# Shaping a minibinder against an LprI family protein

A tyrosine, flanked by isoleucines and bordered by lysines and arginines, marks a helical site on the lysozyme inhibitor LprI family protein from Azotobacter chroococcum. A 79-residue minibinder lays its first helix across this surface. Every structure and effect described here comes from computation, not measurement.

Target sequence: MKKISYFLAVNFLVFSLPIHAGQQENNSCERVSSSQQIFECSNVEREKADQLLNNVYRELITRIVKQYKSDPGLKDAYTQKIKESQRLWIKLRDANCNLETFEIEAGTQAYETTFNKCVARSSIERATYLKKISPEI

Starting binder: VKNPREDFLIDLRLDLESQGLPYDNLKKIFPPDDYAEVMRLIDDAAAAAVERGATPEEIDRMADEVAAKIMEIAERVAQ

Predicted starting complex, target first:
Amino acid sequence: MKKISYFLAVNFLVFSLPIHAGQQENNSCERVSSSQQIFECSNVEREKADQLLNNVYRELITRIVKQYKSDPGLKDAYTQKIKESQRLWIKLRDANCNLETFEIEAGTQAYETTFNKCVARSSIERATYLKKISPEI
Amino acid sequence: VKNPREDFLIDLRLDLESQGLPYDNLKKIFPPDDYAEVMRLIDDAAAAAVERGATPEEIDRMADEVAAKIMEIAERVAQ
């Protein structure tokens, strides 16, 4: 089937496109201006970092299961140690982020924002560490 | 174990995440009736872990069993 691309690009559309003013309500978290937006975007940051870490954890378990398919005992021991490490890290993360928020009044958006950002940062660092365990060749 | 409920929920989350089912999105993933069944499974097991003062090994097995049941429901819903 041939394409018919004739000429419809007439240049008197040069002003073209009329007002495309703005978009209200873009949800870009790169430019927040209110404390409510800062708080909401901290939840988005945490959610994205949580998704990253969860994907990295799943990929790690998957590659260990694949790599040790012929040795079920070693597969089970390795995946159990990885799970134990992750369990302890979750508890340490929460303790550290409570430490970071120690001087911020609990129950405030400033507290929740700071805690969420701490969790997000820690989760990205943890994901980086987990990627180094038994990498694919 | 100091907080069997918390430890069970951590283990369950890790088991589900390792199988590609995000714990924080269970409500979005399941239709309402199936979500209610999923939450009943979770709440019943968490309560059982508290009631019997489950050891870490018991909590790990309980989380694995509940994760397996949730995955069966997810597979049924996907058909």

All mutations are in the binder. Each mutant is built on and compared with the baseline, the best design so far.

## The middle of helix 1

The first mutant is Leu14Phe. The binder's Leu14 nestles among target Tyr57, Lys83, Gln86, Arg87 and Ile90. According to the model, the mutation decreases binding. The phenylalanine loses touch with target Lys83 and the binder shifts, rearranging the contacts of its Asp7, Ile10 and Asp11. The rigid ring probably fits only by displacing the helix.

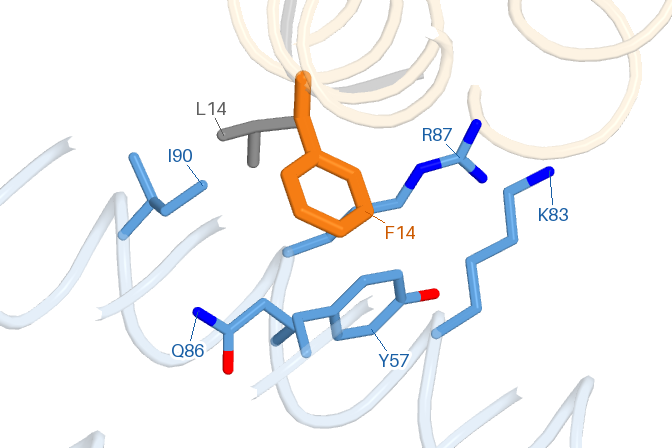
Leu14Phe among target Tyr57, Lys83, Gln86, Arg87 and Ile90, with the old side chain gray, the new one orange and target residues blue. Each close-up shows one of several predicted models, with close polar atoms joined by dashes; only those that persist from model to model count as bonds in the text.

Leu14Val puts a shorter, beta-branched side chain in the same pocket. One would expect this mutant to bind far more weakly than the baseline. No reliable complex emerges, perhaps because valine cannot reach as deep and is less suited to a helix.

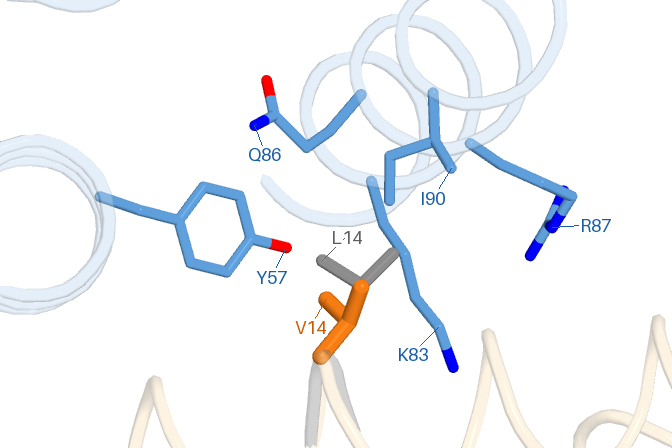
Leu14Val overlaid on the baseline pose, near target Tyr57, Arg87 and Ile90.

Ser18Asp changes a small residue resting against target Tyr57 and Ile61. Predicted affinity turns out much lower. The binder's placement becomes uncertain, plausibly because a carboxylate is costly to bury against these largely nonpolar side chains.

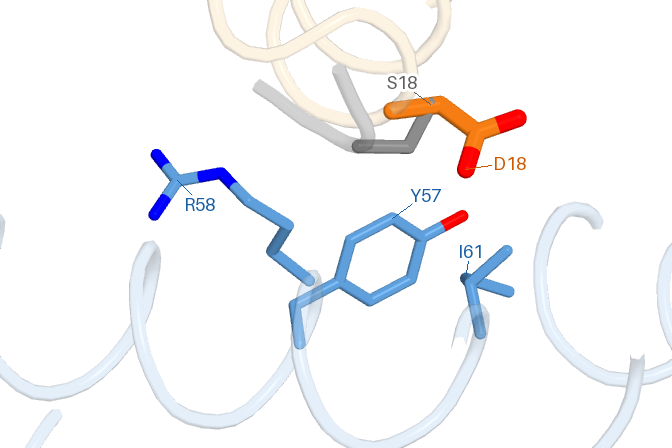
Ser18Asp beside target Tyr57, Arg58 and Ile61.

Ile10Met + Asp11Met + Ser18Met alters that serine again, along with Ile10, which lies against target Arg87, Ile90 and Lys91, and Asp11, which touches target Lys83 and forms a salt bridge with Arg87. With these introduced, the computed verdict is severe impairment. There is no dependable pose, and the damage cannot be assigned to any one methionine.

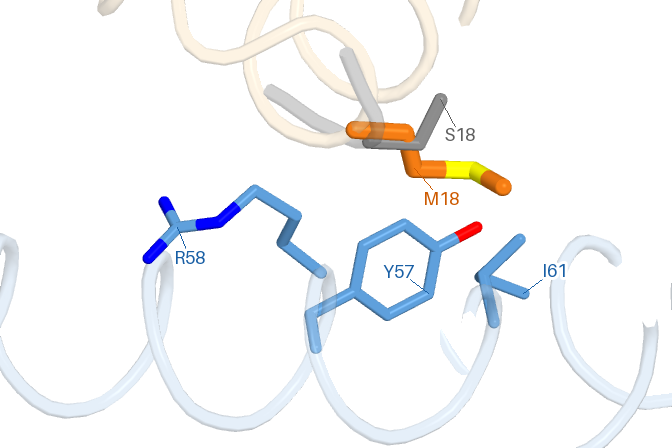
Ser18Met overlaid on the baseline pose, near target Tyr57, Arg58 and Ile61.

Ile10Asp + Ser18Gln + Asp60Asn revisits the packing at positions 10 and 18 and neutralizes Asp60, which pairs with target Lys83 from helix 4. The combination is predicted to reduce affinity sharply, and the model cannot settle on a complex. Charge in a greasy contact, extra bulk and the loss of a salt bridge could each contribute.

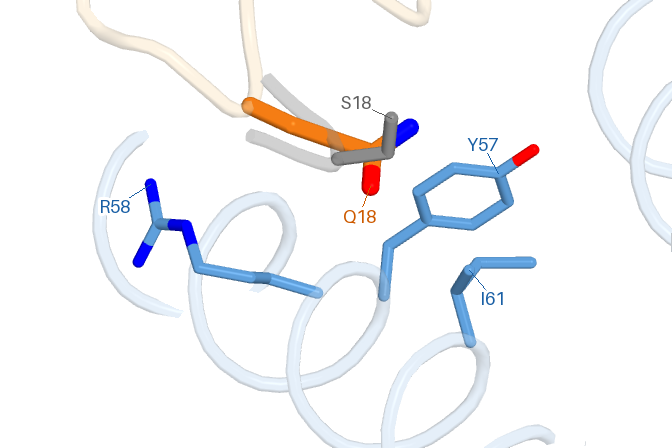
Ser18Gln beside target Tyr57, Arg58 and Ile61.

Leu14Met returns to the pocket between target Tyr57 and Ile90. In the prediction, this binder underperforms the baseline badly and finds no trustworthy pose. Methionine is hydrophobic and close to leucine in size, so the pocket seems to select for shape as well.

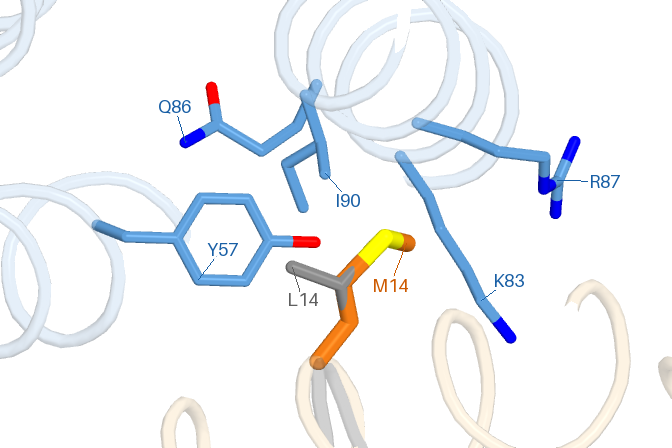
Leu14Met overlaid on the baseline pose, near target Tyr57, Arg87 and Ile90.

## The contact face and its flanks

Asp11Phe + Glu17Lys + Asp60Ala replaces the salt-bridge partners of target Arg87 and Lys83, plus Glu17, which hydrogen-bonds to target Asn54. The model indicates decreased binding. Phe11 leans on target Lys83 and Arg87, Lys17 keeps the hydrogen bond and reaches target Tyr57, and Ala60 only grazes target Gln80. The binder's Asp64 takes over the pairing with Lys83, but this may not compensate for removing so much negative charge opposite a basic surface.

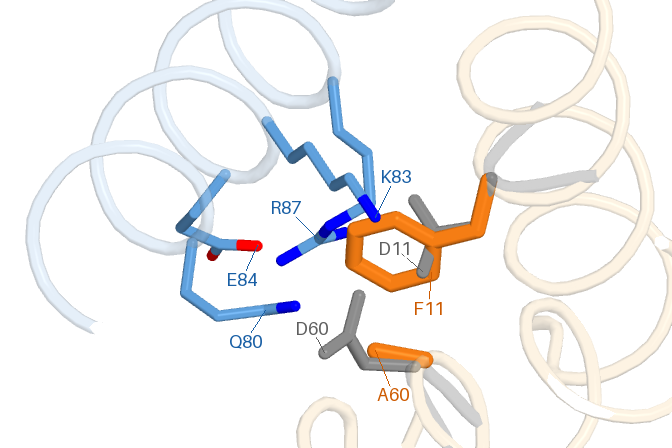
Asp11Phe and Asp60Ala near target Gln80, Lys83, Glu84 and Arg87.

Ser18Ala removes the hydroxyl from the residue facing target Tyr57 and Ile61. One would expect this mutant to bind more tightly, and it becomes the baseline. In a shifted pose, Ala18 sits against target Ile61, and the binder's Met71 meets target Val10. Alanine is small, nonpolar and helix-friendly, a likely advantage where larger residues have appeared only in poorly faring mutants.

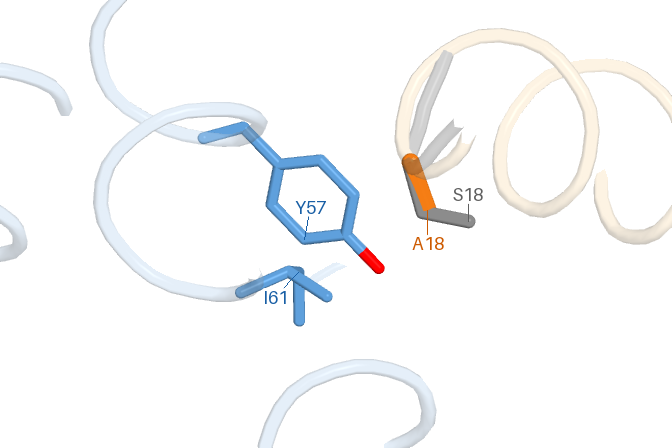
Ser18Ala beside target Tyr57 and Ile61.

Ile10Met now tests on its own the residue lying against target Arg87, Ile90 and Lys91. Computed affinity comes out far lower. Methionine keeps Arg87 and Ile90 but loses Lys91, and the binder moves, separating its Met71 from target Val10. The compact, branched isoleucine probably fills this spot better than a flexible chain.

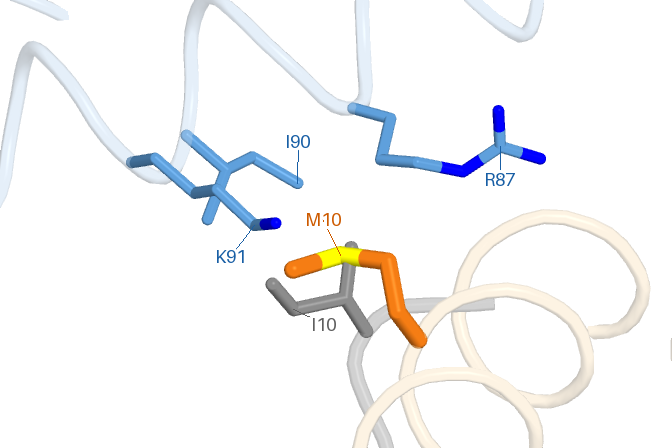
Ile10Met against target Arg87, Ile90 and Lys91.

Leu14Asp places an acid where leucine touches target Tyr57, Lys83, Gln86, Arg87 and Ile90. The predicted verdict is heavy impairment, with no credible complex. Although the lysine and arginine are positive, they likely offer this position their hydrocarbon stems, leaving an aspartate poorly accommodated.

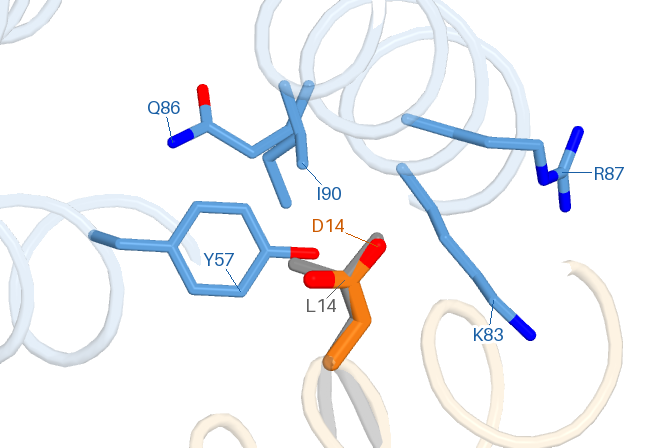
Leu14Asp overlaid on the baseline pose, near target Tyr57, Lys83, Arg87 and Ile90.

Lys2Arg + Asp7Glu + Ala78Tyr changes a loop residue with no lasting target contact, the salt-bridge partner of target Lys91, and an alanine that brushes target Leu17. The set is predicted to roughly preserve affinity and is not kept. Arg2 stays free, Glu7 only skims Lys91, and Tyr78 rests on target Val14. The lost bridge and the new packing may offset each other, or neither may matter much.

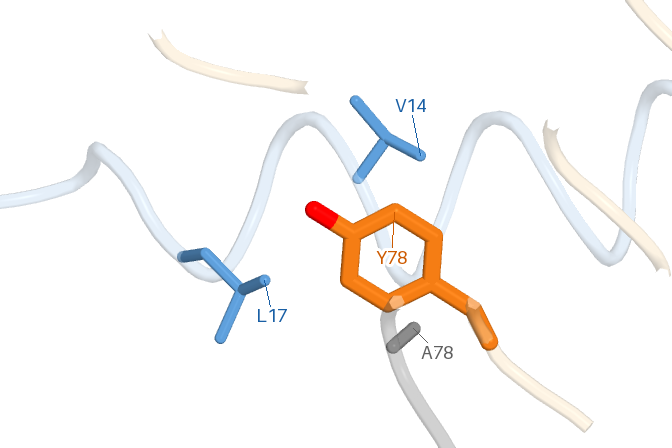
Ala78Tyr near target Val14 and Leu17.

Leu14His + Gly20Tyr + Asp60Gln alters the pocket leucine, a loop glycine in glancing contact with target Asn11, Val14 and Arg58, and the helix 4 partner of target Lys83. As modelled, this binder falls far short of the baseline and has no well-defined pose. Given the single mutants at position 14, histidine is a natural suspect, though its effect is not isolated.

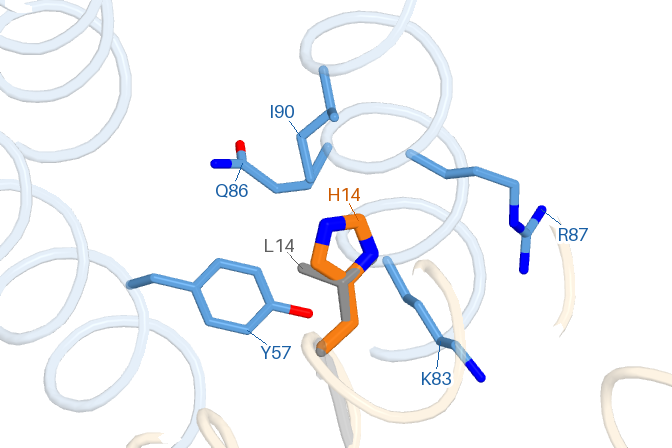
Leu14His overlaid on the baseline pose, near target Tyr57, Arg87 and Ile90.

## The rim of the interface

Gln19Arg + Leu21Tyr + Met71Arg replaces residues that touch the target's N-terminal stretch. Gln19 lies against target Phe7 and Asn11, with a backbone hydrogen bond to the latter, while Leu21 meets target Val14 and Met71 meets target Val10. According to the model, binding increases, and all three mutations enter the baseline.

None of the new side chains holds a steady target contact. Instead the binder shifts, so that its Glu17 pairs with target Arg58, its Asp60 hydrogen-bonds to target Gln80, and its Asp24 leaves the like-charged target Asp50. The benefit may come from this reseating, but no single mutation can claim it.

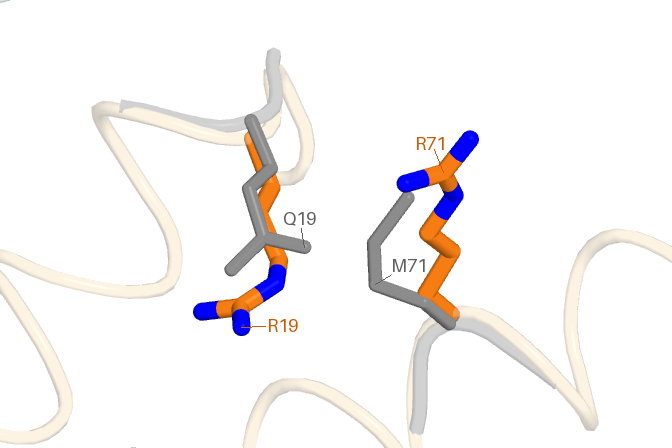
Gln19Arg and Met71Arg, with no target residue close enough to be drawn.

Glu6Lys + Tyr21Leu + Asn25Ile reverses the charge of a residue grazing target Ser5, Tyr6 and Val10, and changes two that have no persistent contact. One would expect much weaker binding. Lys6 comes just within reach of target Asp94, while Leu21 and Ile25 stay unengaged. The binder loses its Glu17 link to target Arg58 and its Asp60 link to target Gln80, so the harm may be indirect.

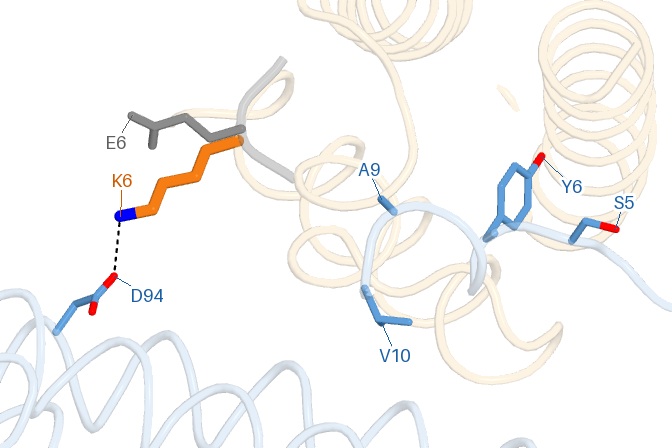
Glu6Lys near target Ser5, Tyr6, Val10 and Asp94.

Arg13Met changes a helix 1 residue that has no regular partner on the target. Predicted affinity turns out far lower. The methionine makes only marginal contact with target Ile90, which does not explain so large a drop.

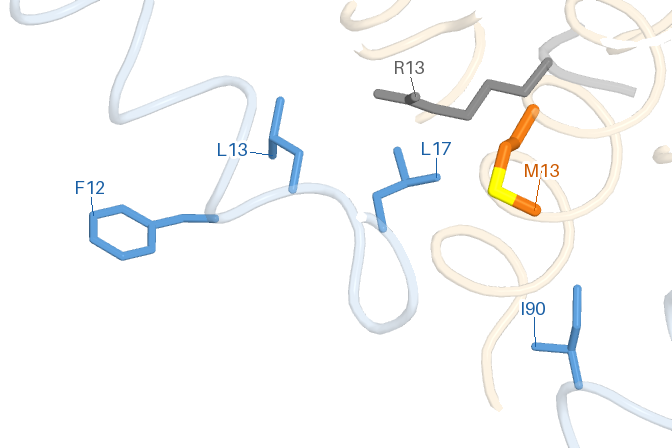
Arg13Met near target Phe12, Leu13, Leu17 and Ile90.

## The binder's acidic side chains

Glu17Ala truncates a residue that lies along target Asn54, Tyr57 and Arg58 and forms a salt bridge with the arginine. The computed verdict is improvement, and the mutation is carried forward. Ala17 touches only target Asn54, which the binder's Pro22 now reaches too, although binder Asp24 is back near target Asp50. A small side chain may let the end of the helix settle more snugly, outweighing the lost salt bridge.

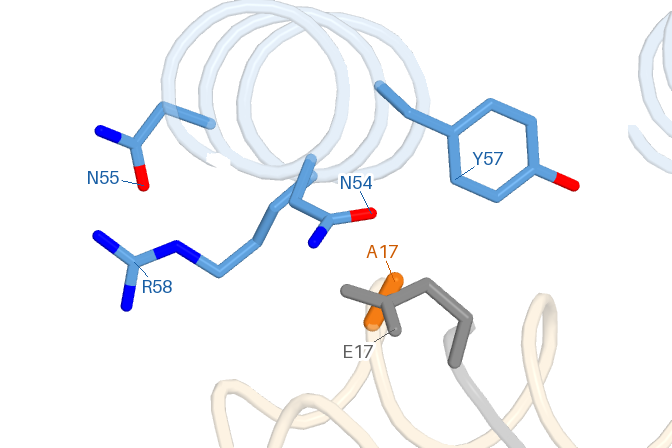
Glu17Ala near target Asn54, Tyr57 and Arg58.

Asp60Glu lengthens the acid paired with target Lys83. It is predicted to reduce affinity. Glu60 keeps that bridge, adds one to target Arg87 and hydrogen-bonds to target Gln80, but the pose moves. These contacts do not account for the loss, which may reflect poorer seating or the cost of ordering a longer side chain.

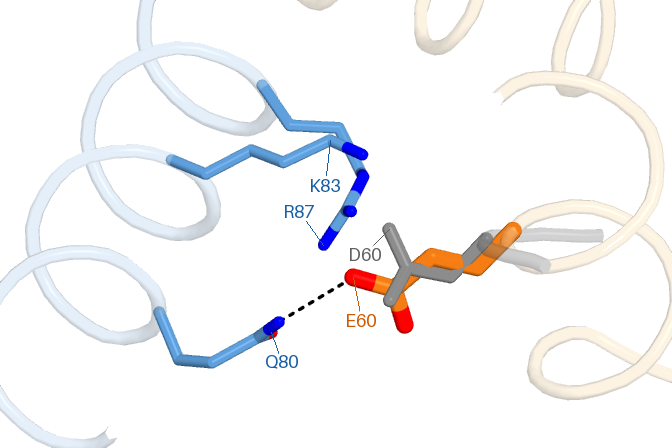
Asp60Glu near target Gln80, Lys83 and Arg87.

Asp11Glu similarly extends the residue that touches target Lys83 and pairs with target Arg87. In the model, this binder trails the baseline by a wide margin. Glu11 forms salt bridges with both residues, and the binder shifts. Again the richer contacts do not explain the result, though the extra length might disturb the fit of the neighboring binder residues Ile10 and Leu14.

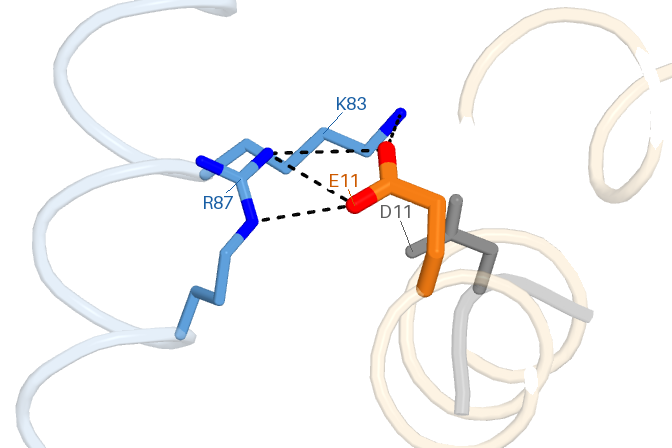
Asp11Glu beside target Lys83 and Arg87.

Glu6Ala removes a negative charge lying near target Asp94. According to the model, binding is essentially unaffected, so the baseline stands. Ala6 makes no consistent contact, suggesting that any repulsion at this edge is mild.

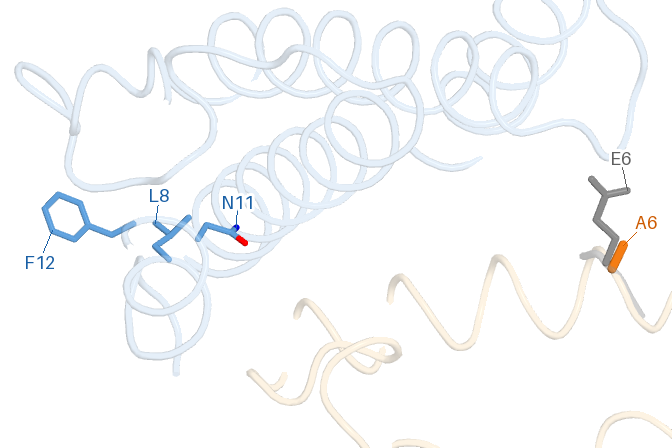
Glu6Ala near target Leu8, Asn11 and Phe12.

## What the target wants

The best design carries Glu17Ala + Ser18Ala + Gln19Arg + Leu21Tyr + Met71Arg. It is predicted to bind far better than the start, with a confidently modelled interface.

Final binder: VKNPREDFLIDLRLDLAARGYPYDNLKKIFPPDDYAEVMRLIDDAAAAAVERGATPEEIDRMADEVAAKIREIAERVAQ

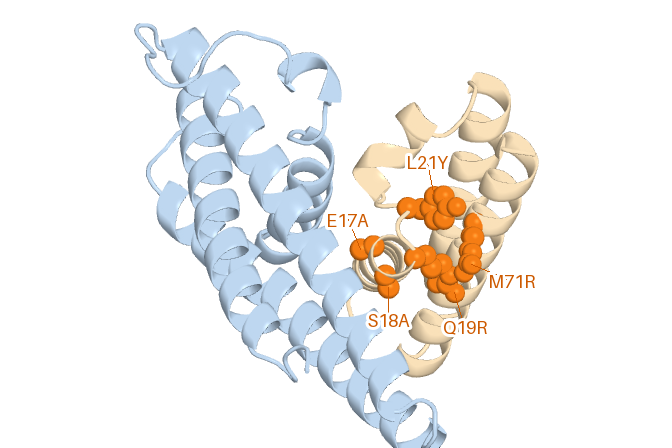
The final complex, with the target pale blue, the binder pale orange and the side chains that differ from the start as orange spheres.

The predictions favor a helix anchored by branched hydrophobic side chains: leucine at binder position 14, between target Tyr57 and Ile90, and isoleucine at position 10, against target Arg87, Ile90 and Lys91. Even methionine is a poor substitute at either. Further along, they favor alanine at positions 17 and 18, facing target Asn54 and Ile61.

Around this core, binder Asp7 pairs with target Lys91, Asp11 with Arg87, and Asp15 and Asp60 with Lys83. Short acids are preferred at positions 11 and 60, while Asp15 is untested and Asp7 changes only in combination. Arg13 is worth keeping despite its lack of steady contacts, and Arg19, Tyr21 and Arg71 are supported only as a group.

The predictions argue against charge at positions 14 and 18, against reshaping the hydrophobic anchors, and against lengthening a side chain merely to gain a salt bridge.